# Reading a binder for SiaB, one replacement at a time

The target is SiaB, a bacterial protein kinase that regulates biofilm formation. The binder is a minibinder of 72 residues.

Target sequence: MPPQDLLALRNQFERHNILLAFNGLFSATLIEEIGLALRKHLEALSATPTEVTDVFTIYIEMTQNIRHYATSKNLSDSQASGTITISREQDHYIINAGNVVDIADGEVLLQRIHHLAGLDKTGLKALWKTQMRQPRQAGASSGAGLGLIDMARKASRPLAASFNRLDDRSGFFSLQVVL

Starting binder sequence: MKKYKIEIEEYIFKENGKIPLPFELEVIDDDGDEIYYYLFFFVEDPKNEDASFFKKLLKKIFLKIAKRYEKR

A model of the two together, with the target as the first chain:
């Protein structure tokens, strides 16, 4: 990496008060090790126990969704990589995560996020109860069932997502959770 | 068994209280596809942080990533 690119990256992190940034292939052991570092870092910044638990929960859900998507599609290491950032702005923790997905999957995920973003807390609770009572046996193309609803229930703002097409087959799907 | 070319770049932390920059790892697989690993923790108040603990943990994580791509 050229030195100018590193400086540009650092400036972006400082502008958004990034606490943690990771890119690469998520394995179960890496998710665990990074999670330990995340908890320690939040505690050193005097986050409350509830803040630590909530940020960690979102971190786990997002990284597991990326990992499960890669497994479900039998992706190569380069295709299976994901990105996560955790930042703090004005008393909110902001968790952003993304990965490369098939265009059809990205469009389904966007529609699902849009639907969840339109529900209030009562609607989210009702949806969660319905999903719990009769879980689907679908060959989960996303694996984002109850986890996505749980993230929406914890968030202080509607979930936000974007999908940026990379080529004729795939795009980069991004999800933001504000706590 | 896949062949990987591992190129490791190490960045030195500054000691003036600035944000530490941990190791980056670039892996190039047999097909020439690049996989960028980076992990950054940003520390603004060193007296509230165990910098030695974070450096050891980041090094442990970096070595685990590198072992995935080592050849025998």
């Amino acid at each position: 990496m050229p030195p100018q690119d590193l400086l540009a990256l650092r400036n972006q992190f400082e502008r958004h008060n990034i606490l943690l940034a990771f890119n690469g292939l998520f394995s179960a052991t890496l998710i665990e090790e990074i999670g330990l570092a995340l908890r320690k870092h939040l505690e050193a910044l005097s986050a409350t126990p509830t803040e630590v638990t909530d940020v960690f929960t979102i971190y786990i859900e997002m990284t597991q969704n990326i990992r499960h998507y890669a497994t479900s599609k039998n992706l190569s290491d380069s295709q299976a990589s994901g990105t996560i950032t955790i930042s703090r702005e004005q008393d909110h923790y902001i968790i952003n995560a993304g990965n490369v997905v098939d265009i059809a999957d990205g469009e389904v995920l966007l529609q699902r996020i849009h639907h969840l973003a339109g529900l209030d807390k009562t609607g989210l609770k009702a949806l969660w109860k319905t999903q719990m009572r009769q879980p689907r046996q679908a060959g989960a193309s996303s694996g984002a069932g109850l986890g996505l609803i749980d993230m929406a229930r914890k968030a202080s703002r509607p979930l936000a997502a974007s999908f940026n097409r990379l080529d004729d087959r795939s795009g980069f799907f991004s999800l933001q959770v504000v706590l | 068994m896949k062949k990987y070319k591992i190129e490791i770049e190490e960045y030195i932390f500054k000691e003036n209280g600035k944000i530490p920059l941990p190791f980056e790892l670039e892996v190039i697989d047999d097909d020439g596809d690049e996989i960028y690993y980076y992990l950054f923790f940003f520390v603004e108040d060193p007296k509230n942080e165990d910098a030695s603990f974070f450096k050891k943990l980041l090094k442990k994580i970096f070595l685990k990533i590198a072992k995935r791509y080592e050849k025998r």

The site on the target combines two helical stretches, roughly L6 to E14 and T29 to L45, with the strand L19 to G24 and a small patch around S76 to S81. Much of it is greasy (L9, F13, L19, L20, I34, A37), but charged and polar residues are scattered through it: R10, E14, E33, K40, H41 and D77.

Every structure and every binding effect below is computed, not measured, and any of them may be mistaken. The starting binder has no reliably modelled placement on the target, so at first there are no contacts to read. Each step changes the parent sequence, meaning the best design so far.

## Step 1: E9R/E34D

Does E9R/E34D leave the binding affinity of the binder intact? E9 is on the binder's first strand and E34 on its third. One replacement reverses a charge; the other keeps the charge on a shorter side chain.

Result: Yes, predicted affinity is about the same, and the parent sequence stays as it was. Neither version is placed with confidence on the target, so no contact explains the tie.

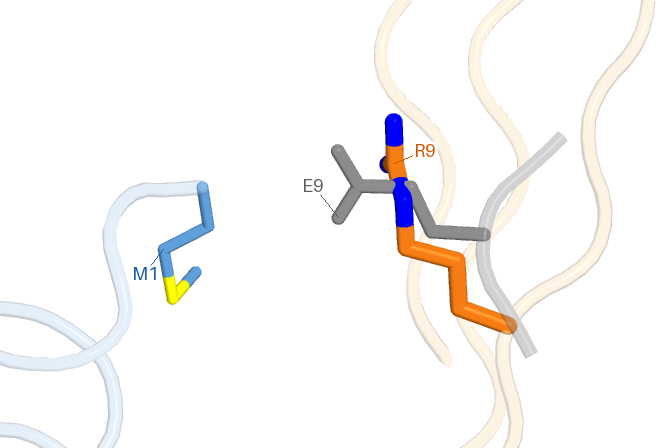
Close-up of E9R with the target's M1 drawn; the old side chain is gray, the new one orange and the target's residue blue. These views use one predicted model apiece and draw its polar contacts as dashes; only those that persist from model to model count as bonds in the text.

## Step 2: Y69H

What does Y69H do to the interaction with the target? Y69 lies near the end of the binder's helix, and the replacement trades a large aromatic ring for a smaller, more polar one.

Result: Nothing notable; the interaction is predicted to hold at about the same level. The parent sequence is kept. The model still settles on no trustworthy placement, so the role of this ring stays open.

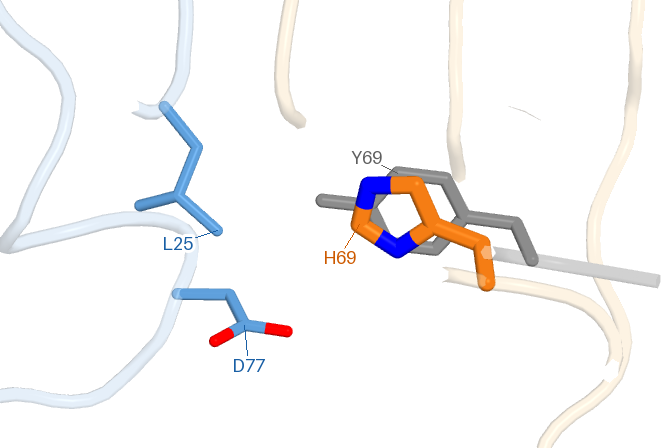
Close-up of Y69H with the target's L25 and D77 drawn.

## Step 3: E44Q

Should E44Q be considered a gain-of-binding variant? E44 sits in the loop after the binder's third strand. Glutamine is nearly the same size but carries no charge.

Result: No, it is predicted to lose binding, and the parent sequence is unchanged. The missing negative charge may matter, but without a dependable pose on either side of the change, the contacts cannot show how.

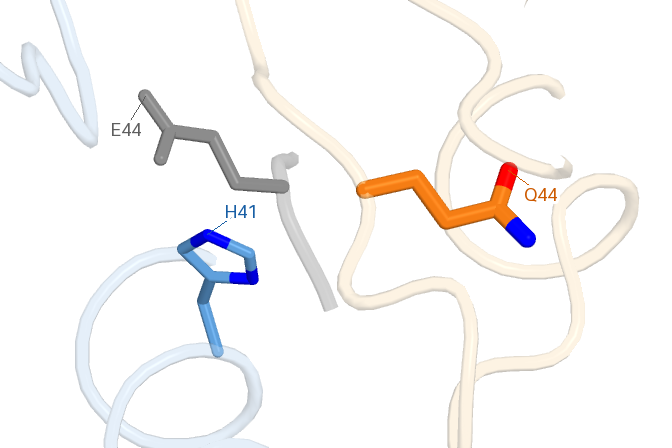
Close-up of E44Q, the old binder laid onto the new pose, with the target's H41 drawn.

## Step 4: V43H

Does V43H leave the binding affinity of the binder intact? V43 is at the end of the binder's third strand, where the replacement puts a polar ring in place of a small greasy side chain.

Result: No, predicted affinity drops, and V43 stays in the parent sequence. The added polarity may suit this position poorly. That is only an inference, since neither version has a pose firm enough to read contacts from.

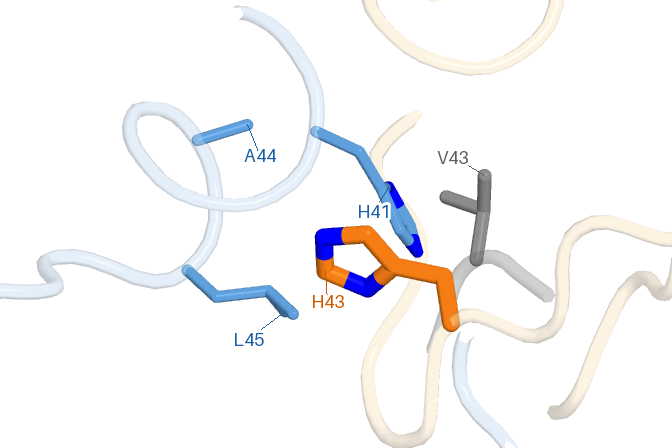
Close-up of V43H with the target's H41, A44 and L45 drawn.

## Step 5: K60Y

What does K60Y do to the interaction with the target? K60 is on the binder's helix, and tyrosine replaces its positive charge with an aromatic ring.

Result: It loosens the interaction, according to the prediction, so K60 remains. Losing the positive charge could be costly beside a target surface that includes acidic residues, though no reliable contacts exist here to confirm it.

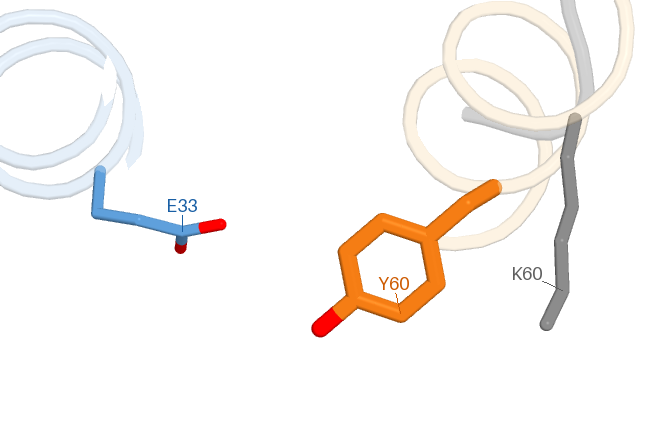
Close-up of K60Y, the old binder laid onto the new pose, with the target's E33 drawn.

## Step 6: E44T

Should E44T be considered a gain-of-binding variant? This returns to the loop residue of step 3, now with a side chain that is both shorter and uncharged.

Result: No, it is predicted to lose binding, and the parent sequence keeps E44. Glutamine and threonine both remove the negative charge, and both rank worse, which hints that the charge is useful. The contacts remain unresolved.

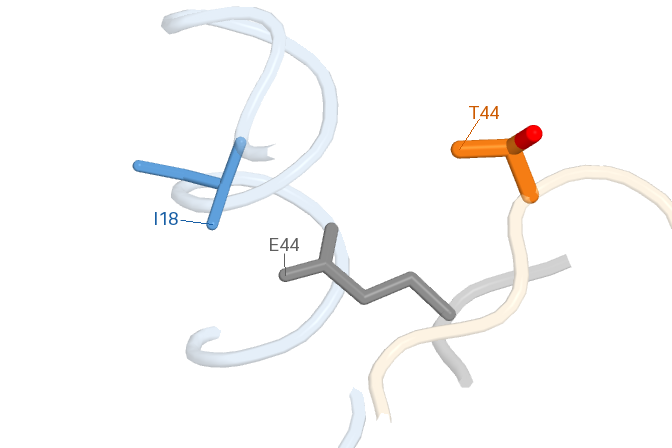
Close-up of E44T, the old binder laid onto the new pose, with the target's I18 drawn.

## Step 7: E9R/Y11D/F41K

Does E9R/Y11D/F41K leave the binding affinity of the binder intact? E9 and Y11 are on the binder's first strand, F41 on its third. Two aromatic side chains become charged ones, and E9 switches from negative to positive.

Result: No, predicted affinity drops, and none of the three is carried forward. Swapping two aromatic rings for charges may cost greasy surface, but the replacements came together and no confident pose separates their effects.

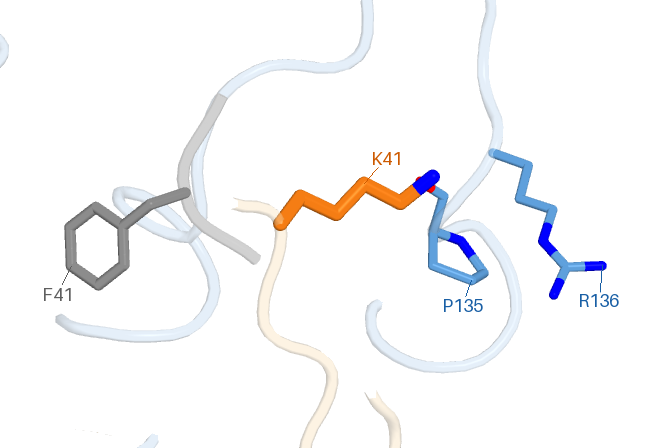
Close-up of F41K, the old binder laid onto the new pose, with the target's P135 and R136 drawn.

## Step 8: F42M

What does F42M do to the interaction with the target? F42 is on the binder's third strand, and a flexible, greasy side chain takes the place of a rigid aromatic one.

Result: It tightens the interaction, by prediction, and M42 joins the parent sequence. The binder now has a readable pose: the backbone of residue 42 hydrogen-bonds with the backbone of the target's L19 and also with H41. Methionine may fit more easily here than the bulkier ring, but with no earlier pose to compare, that is a guess.

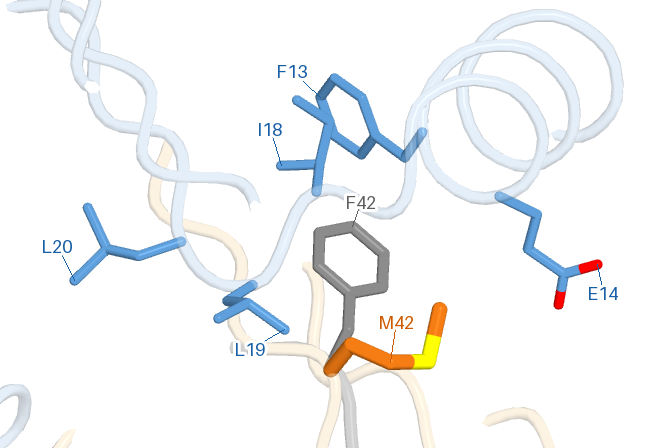
Close-up of F42M with the target's F13, E14, I18, L19 and L20 drawn.

## Step 9: D33E

Should D33E be considered a gain-of-binding variant? D33 is at the start of the binder's third strand. The replacement keeps the negative charge and lengthens the side chain.

Result: Yes, it is predicted to gain binding, and E33 is carried forward. The position itself hardly changes, with only a light touch on the target's S78 before and after. Elsewhere, the binder's E49 gains a hydrogen bond to H41, E44 rests against L19, and Y38 moves from A21 and F22 to L9. Nothing here clearly accounts for the gain.

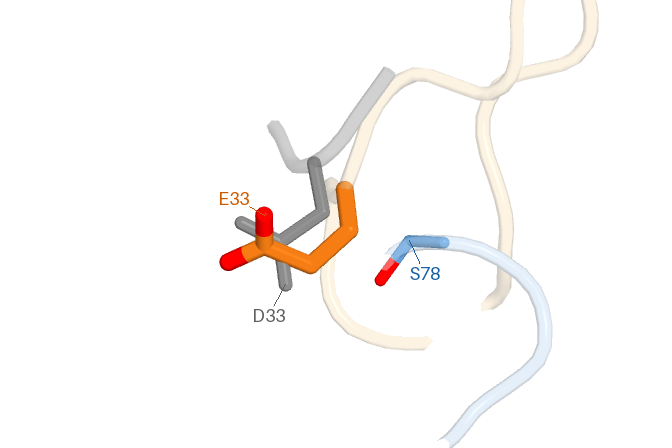
Close-up of D33E with the target's S78 drawn.

## Step 10: D29N/V43L

Does D29N/V43L leave the binding affinity of the binder intact? D29 is on the binder's second strand, V43 on its third. One replacement removes a negative charge; the other enlarges a greasy side chain.

Result: No, predicted affinity actually increases, and both replacements enter the parent sequence. D29 only grazed the target's S78, while N29 hydrogen-bonds to D77. An uncharged partner probably suits that acidic residue better. Residue 43 keeps its slight contact with H41. The binder's E33 also gains hydrogen bonds to S76 and to the backbone of D77, although its own charge sits near that of D77. E49 loses its bond to H41. The credit is shared.

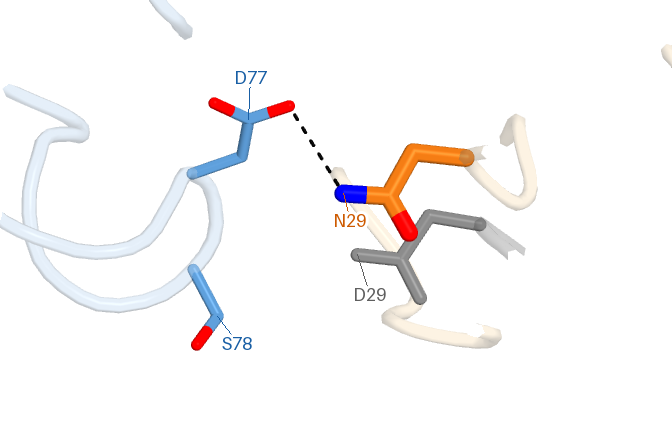
Close-up of D29N with the target's D77 and S78 drawn.

## Step 11: M42S

What does M42S do to the interaction with the target? The replacement puts a small, polar side chain on the strand position changed in step 8.

Result: It loosens the interaction severely, by prediction, and M42 stays. The backbone hydrogen bonds to the target's L19 and H41 survive, but the side chain's contact with E14 goes, leaving serine only a touch on L19. Even a new salt bridge between the binder's K60 and E33 does not rescue the ranking. The likely cost is the lost greasy bulk.

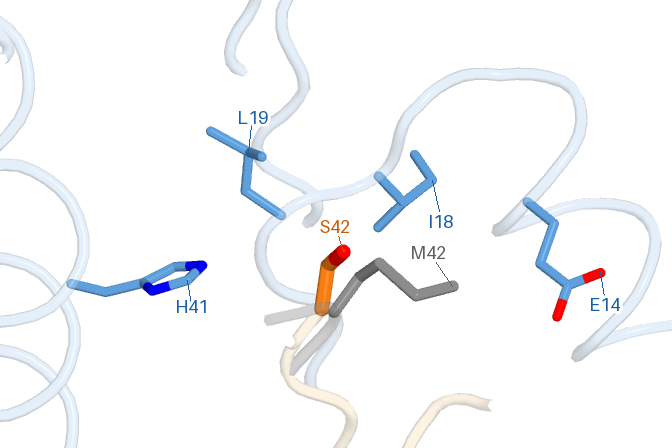
Close-up of M42S with the target's E14, I18, L19 and H41 drawn.

## Step 12: F41I

Should F41I be considered a gain-of-binding variant? F41 is on the binder's third strand, and isoleucine is greasy too, but smaller and not aromatic.

Result: Yes, it is predicted to gain binding, and I41 is carried forward. The phenylalanine lay against the target's L20, A37 and H41; isoleucine keeps L20 and H41 but gives up A37. Meanwhile the binder's Y38 settles against A21, F22 and N23. The smaller side chain may let the strand sit better, which would fit that shift.

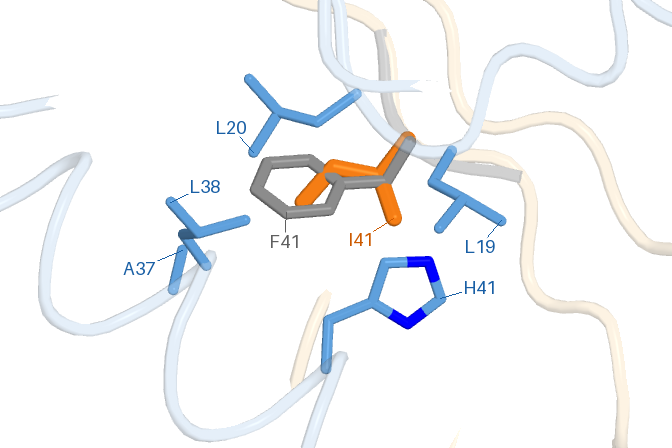
Close-up of F41I with the target's L19, L20, A37, L38 and H41 drawn.

## Step 13: K18R/I35F/I61M

Does K18R/I35F/I61M leave the binding affinity of the binder intact? K18 is on the binder's second strand, I35 on its third and I61 on its helix. The charge at 18 is kept, and the other two positions stay greasy but change shape.

Result: No, predicted affinity drops sharply, and the parent sequence is unchanged. R18 touches the target's E14 and N17 as lightly as K18 did. F35 reaches S78 as well as D77, and M61 trades E33 for L30 and I34. The losses fall nearby: the binder's N29 and E33 give up their hydrogen bonds around S76 and D77. The bulkier F35 could be disturbing that patch, but the trial does not isolate it.

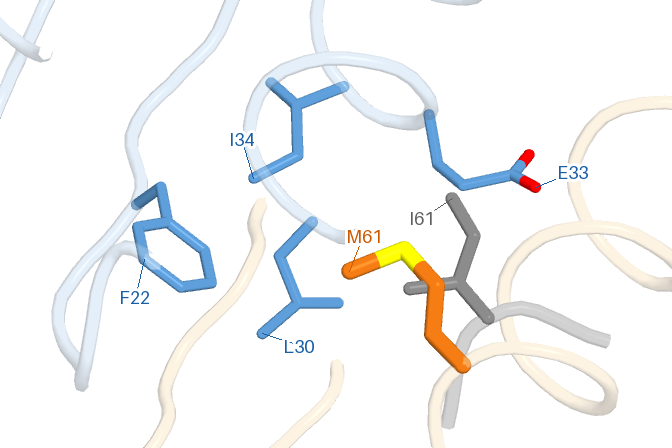
Close-up of I61M with the target's F22, L30, E33 and I34 drawn.

## Step 14: L43E

What does L43E do to the interaction with the target? At the end of the binder's third strand, a greasy side chain becomes a negatively charged one.

Result: It loosens the interaction greatly, by prediction, and L43 is kept. Leucine's slight contact with the target's H41 disappears. So do the contacts of the binder's L39 with I34 and E44 with L19, along with E49's hydrogen bond to H41. A charge seems poorly suited here, though such a faint original contact does not fully explain so large a drop.

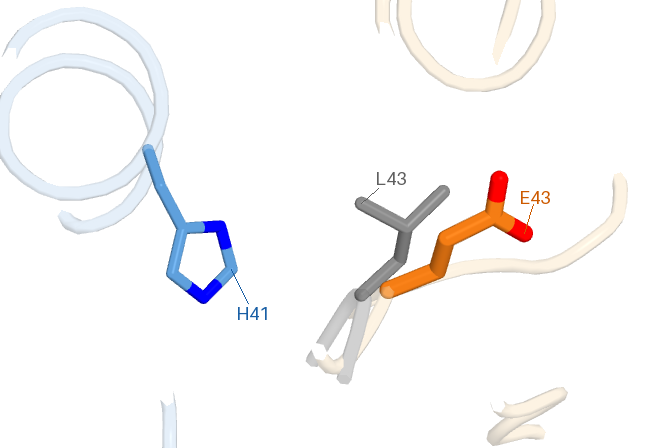
Close-up of L43E with the target's H41 drawn.

## Step 15: I19V/P20L/P22H

Should I19V/P20L/P22H be considered a gain-of-binding variant? All three residues are on the binder's second strand, and in the parent sequence none of them has a steady contact with the target.

Result: Yes, it is predicted to gain binding, and all three replacements are carried forward. L20 now lies against the target's R10, and H22 brushes L6, while V19 still touches nothing. The binder's F13 also gains contact with E14. New contact along this edge may help, but the three changes cannot be told apart.

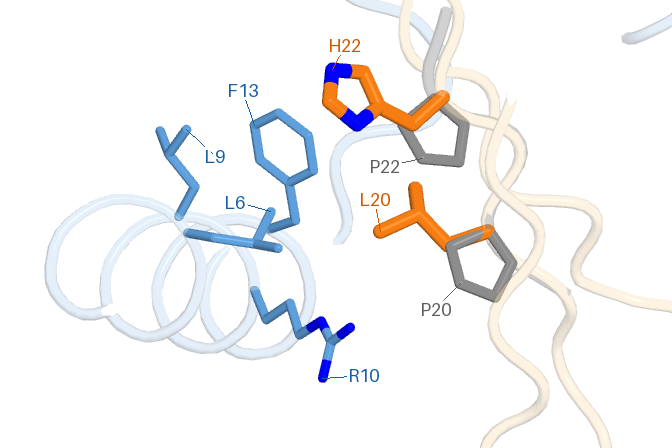
Close-up of P22H and P20L with the target's L6, L9, R10 and F13 drawn.

## Step 16: I35L/E49M

Does I35L/E49M leave the binding affinity of the binder intact? I35 is on the binder's third strand and E49 in the loop before its helix. The first replacement is a subtle change of shape; the second turns a charged side chain into a greasy one.

Result: No, predicted affinity increases, and both replacements join the parent sequence. L35 touches the target's S78 as well as D77. M49 gives up the hydrogen bond to H41 but still lies against H41, A44 and L45, a largely nonpolar patch that plausibly suits it. The binder's R68 also forms a salt bridge with D77. The gain belongs to the pair.

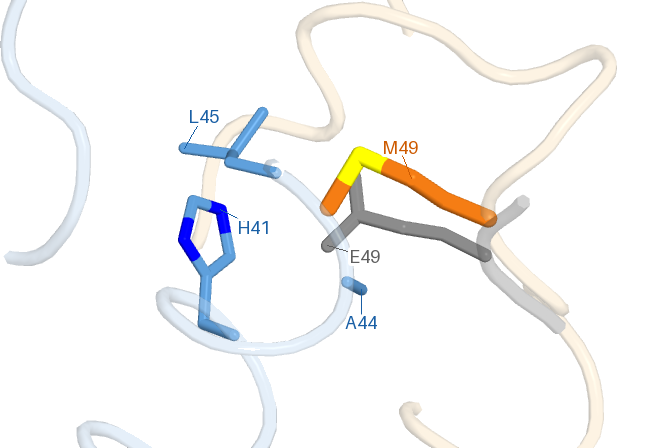
Close-up of E49M with the target's H41, A44 and L45 drawn.

## Step 17: M42L/M49K

What does M42L/M49K do to the interaction with the target? One replacement swaps greasy side chains on the binder's third strand; the other puts a positive charge in the loop.

Result: It loosens the interaction, by prediction, and both methionines stay. L42 keeps the backbone hydrogen bonds and the contact with the target's L19, but exchanges F13 and E14 for I18. K49 loses all steady contact with H41, A44 and L45, as might be expected of a charge facing a mostly greasy patch. The two effects remain entangled.

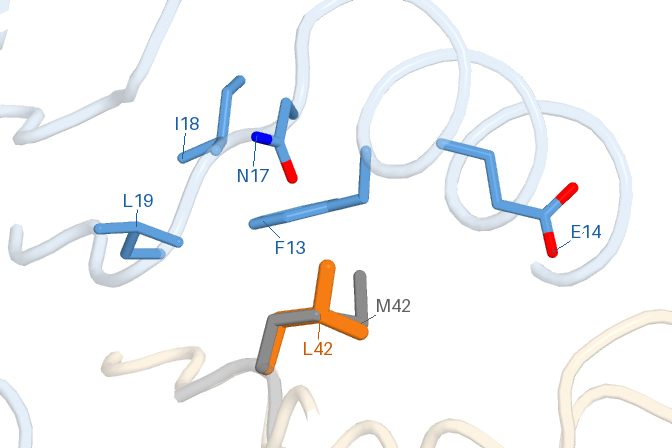
Close-up of M42L with the target's F13, E14, N17, I18 and L19 drawn.

## Step 18: L43K

Should L43K be considered a gain-of-binding variant? This is the strand-end position of steps 4, 10 and 14, now with a positive charge.

Result: No, it is predicted to lose binding heavily, and L43 remains. The model no longer places the binder with confidence, so there are no new contacts to compare. Negative and positive charges both fare very badly here, which suggests that charge itself, whatever its sign, is the problem.

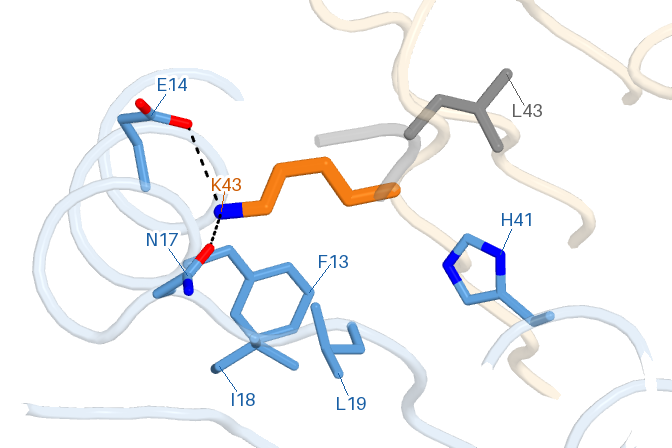
Close-up of L43K with the target's F13, E14, N17, I18, L19 and H41 drawn.

## The design that comes out on top

The best-ranked design is the parent sequence as it stood after step 16. It is predicted to bind far better than the starting binder, and its modelled interface is confident.

Final binder sequence: MKKYKIEIEEYIFKENGKVLLHFELEVINDDGEELYYYLFIMLEDPKNMDASFFKKLLKKIFLKIAKRYEKR

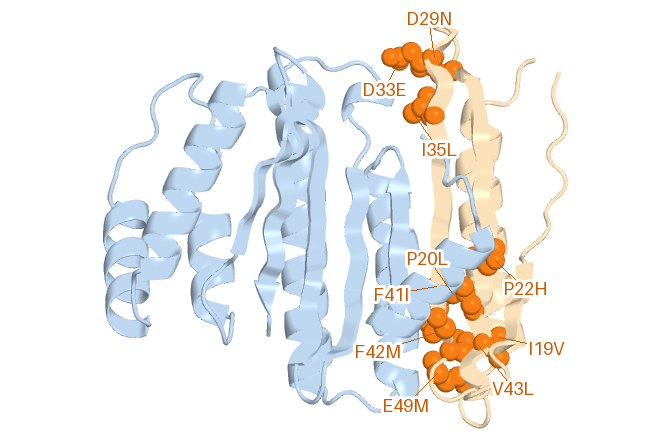
The whole final complex, target pale blue and binder pale orange, with the side chains that differ from the start as orange spheres.

## What this target wants from a binder

The predictions favor a binder whose third strand lines up with the target's strand from L19 to N23. Y38, F40 and M42 make the backbone pairings there, while their side chains and those of L39 and I41 cover a mostly greasy surface. Position 42 wants flexible, greasy bulk: methionine outranks phenylalanine, and serine does very poorly even with the backbone bonds intact. Leucine ranked worse only alongside M49K, so it is not settled. At 41, isoleucine is favored over phenylalanine.

Position 43 should stay greasy. Histidine ranks worse, and glutamate and lysine far worse, although leucine's advantage over valine was never tested alone. Next to it, E44 is best left as it is, since both uncharged substitutes lose ground.

Around the target's D77 and S78, the predictions favor polar side chains that can hydrogen-bond, such as N29 and E33, with R68 adding a salt bridge. Leucine at 35 looks suitable and phenylalanine doubtful, but both arrived with other replacements.

On the binder's helix, the positive charge of K60 pairs with the target's E33, and tyrosine there ranks worse. F54, L57, I61 and I65 supply greasy contact along the target's second helical stretch. In the loop, M49 suits the patch of H41, A44 and L45 and lysine appears not to, again with shared credit.

The main things to avoid, then, are charges at position 43, a small polar side chain at 42, and the loss of the charges at 44 and 60.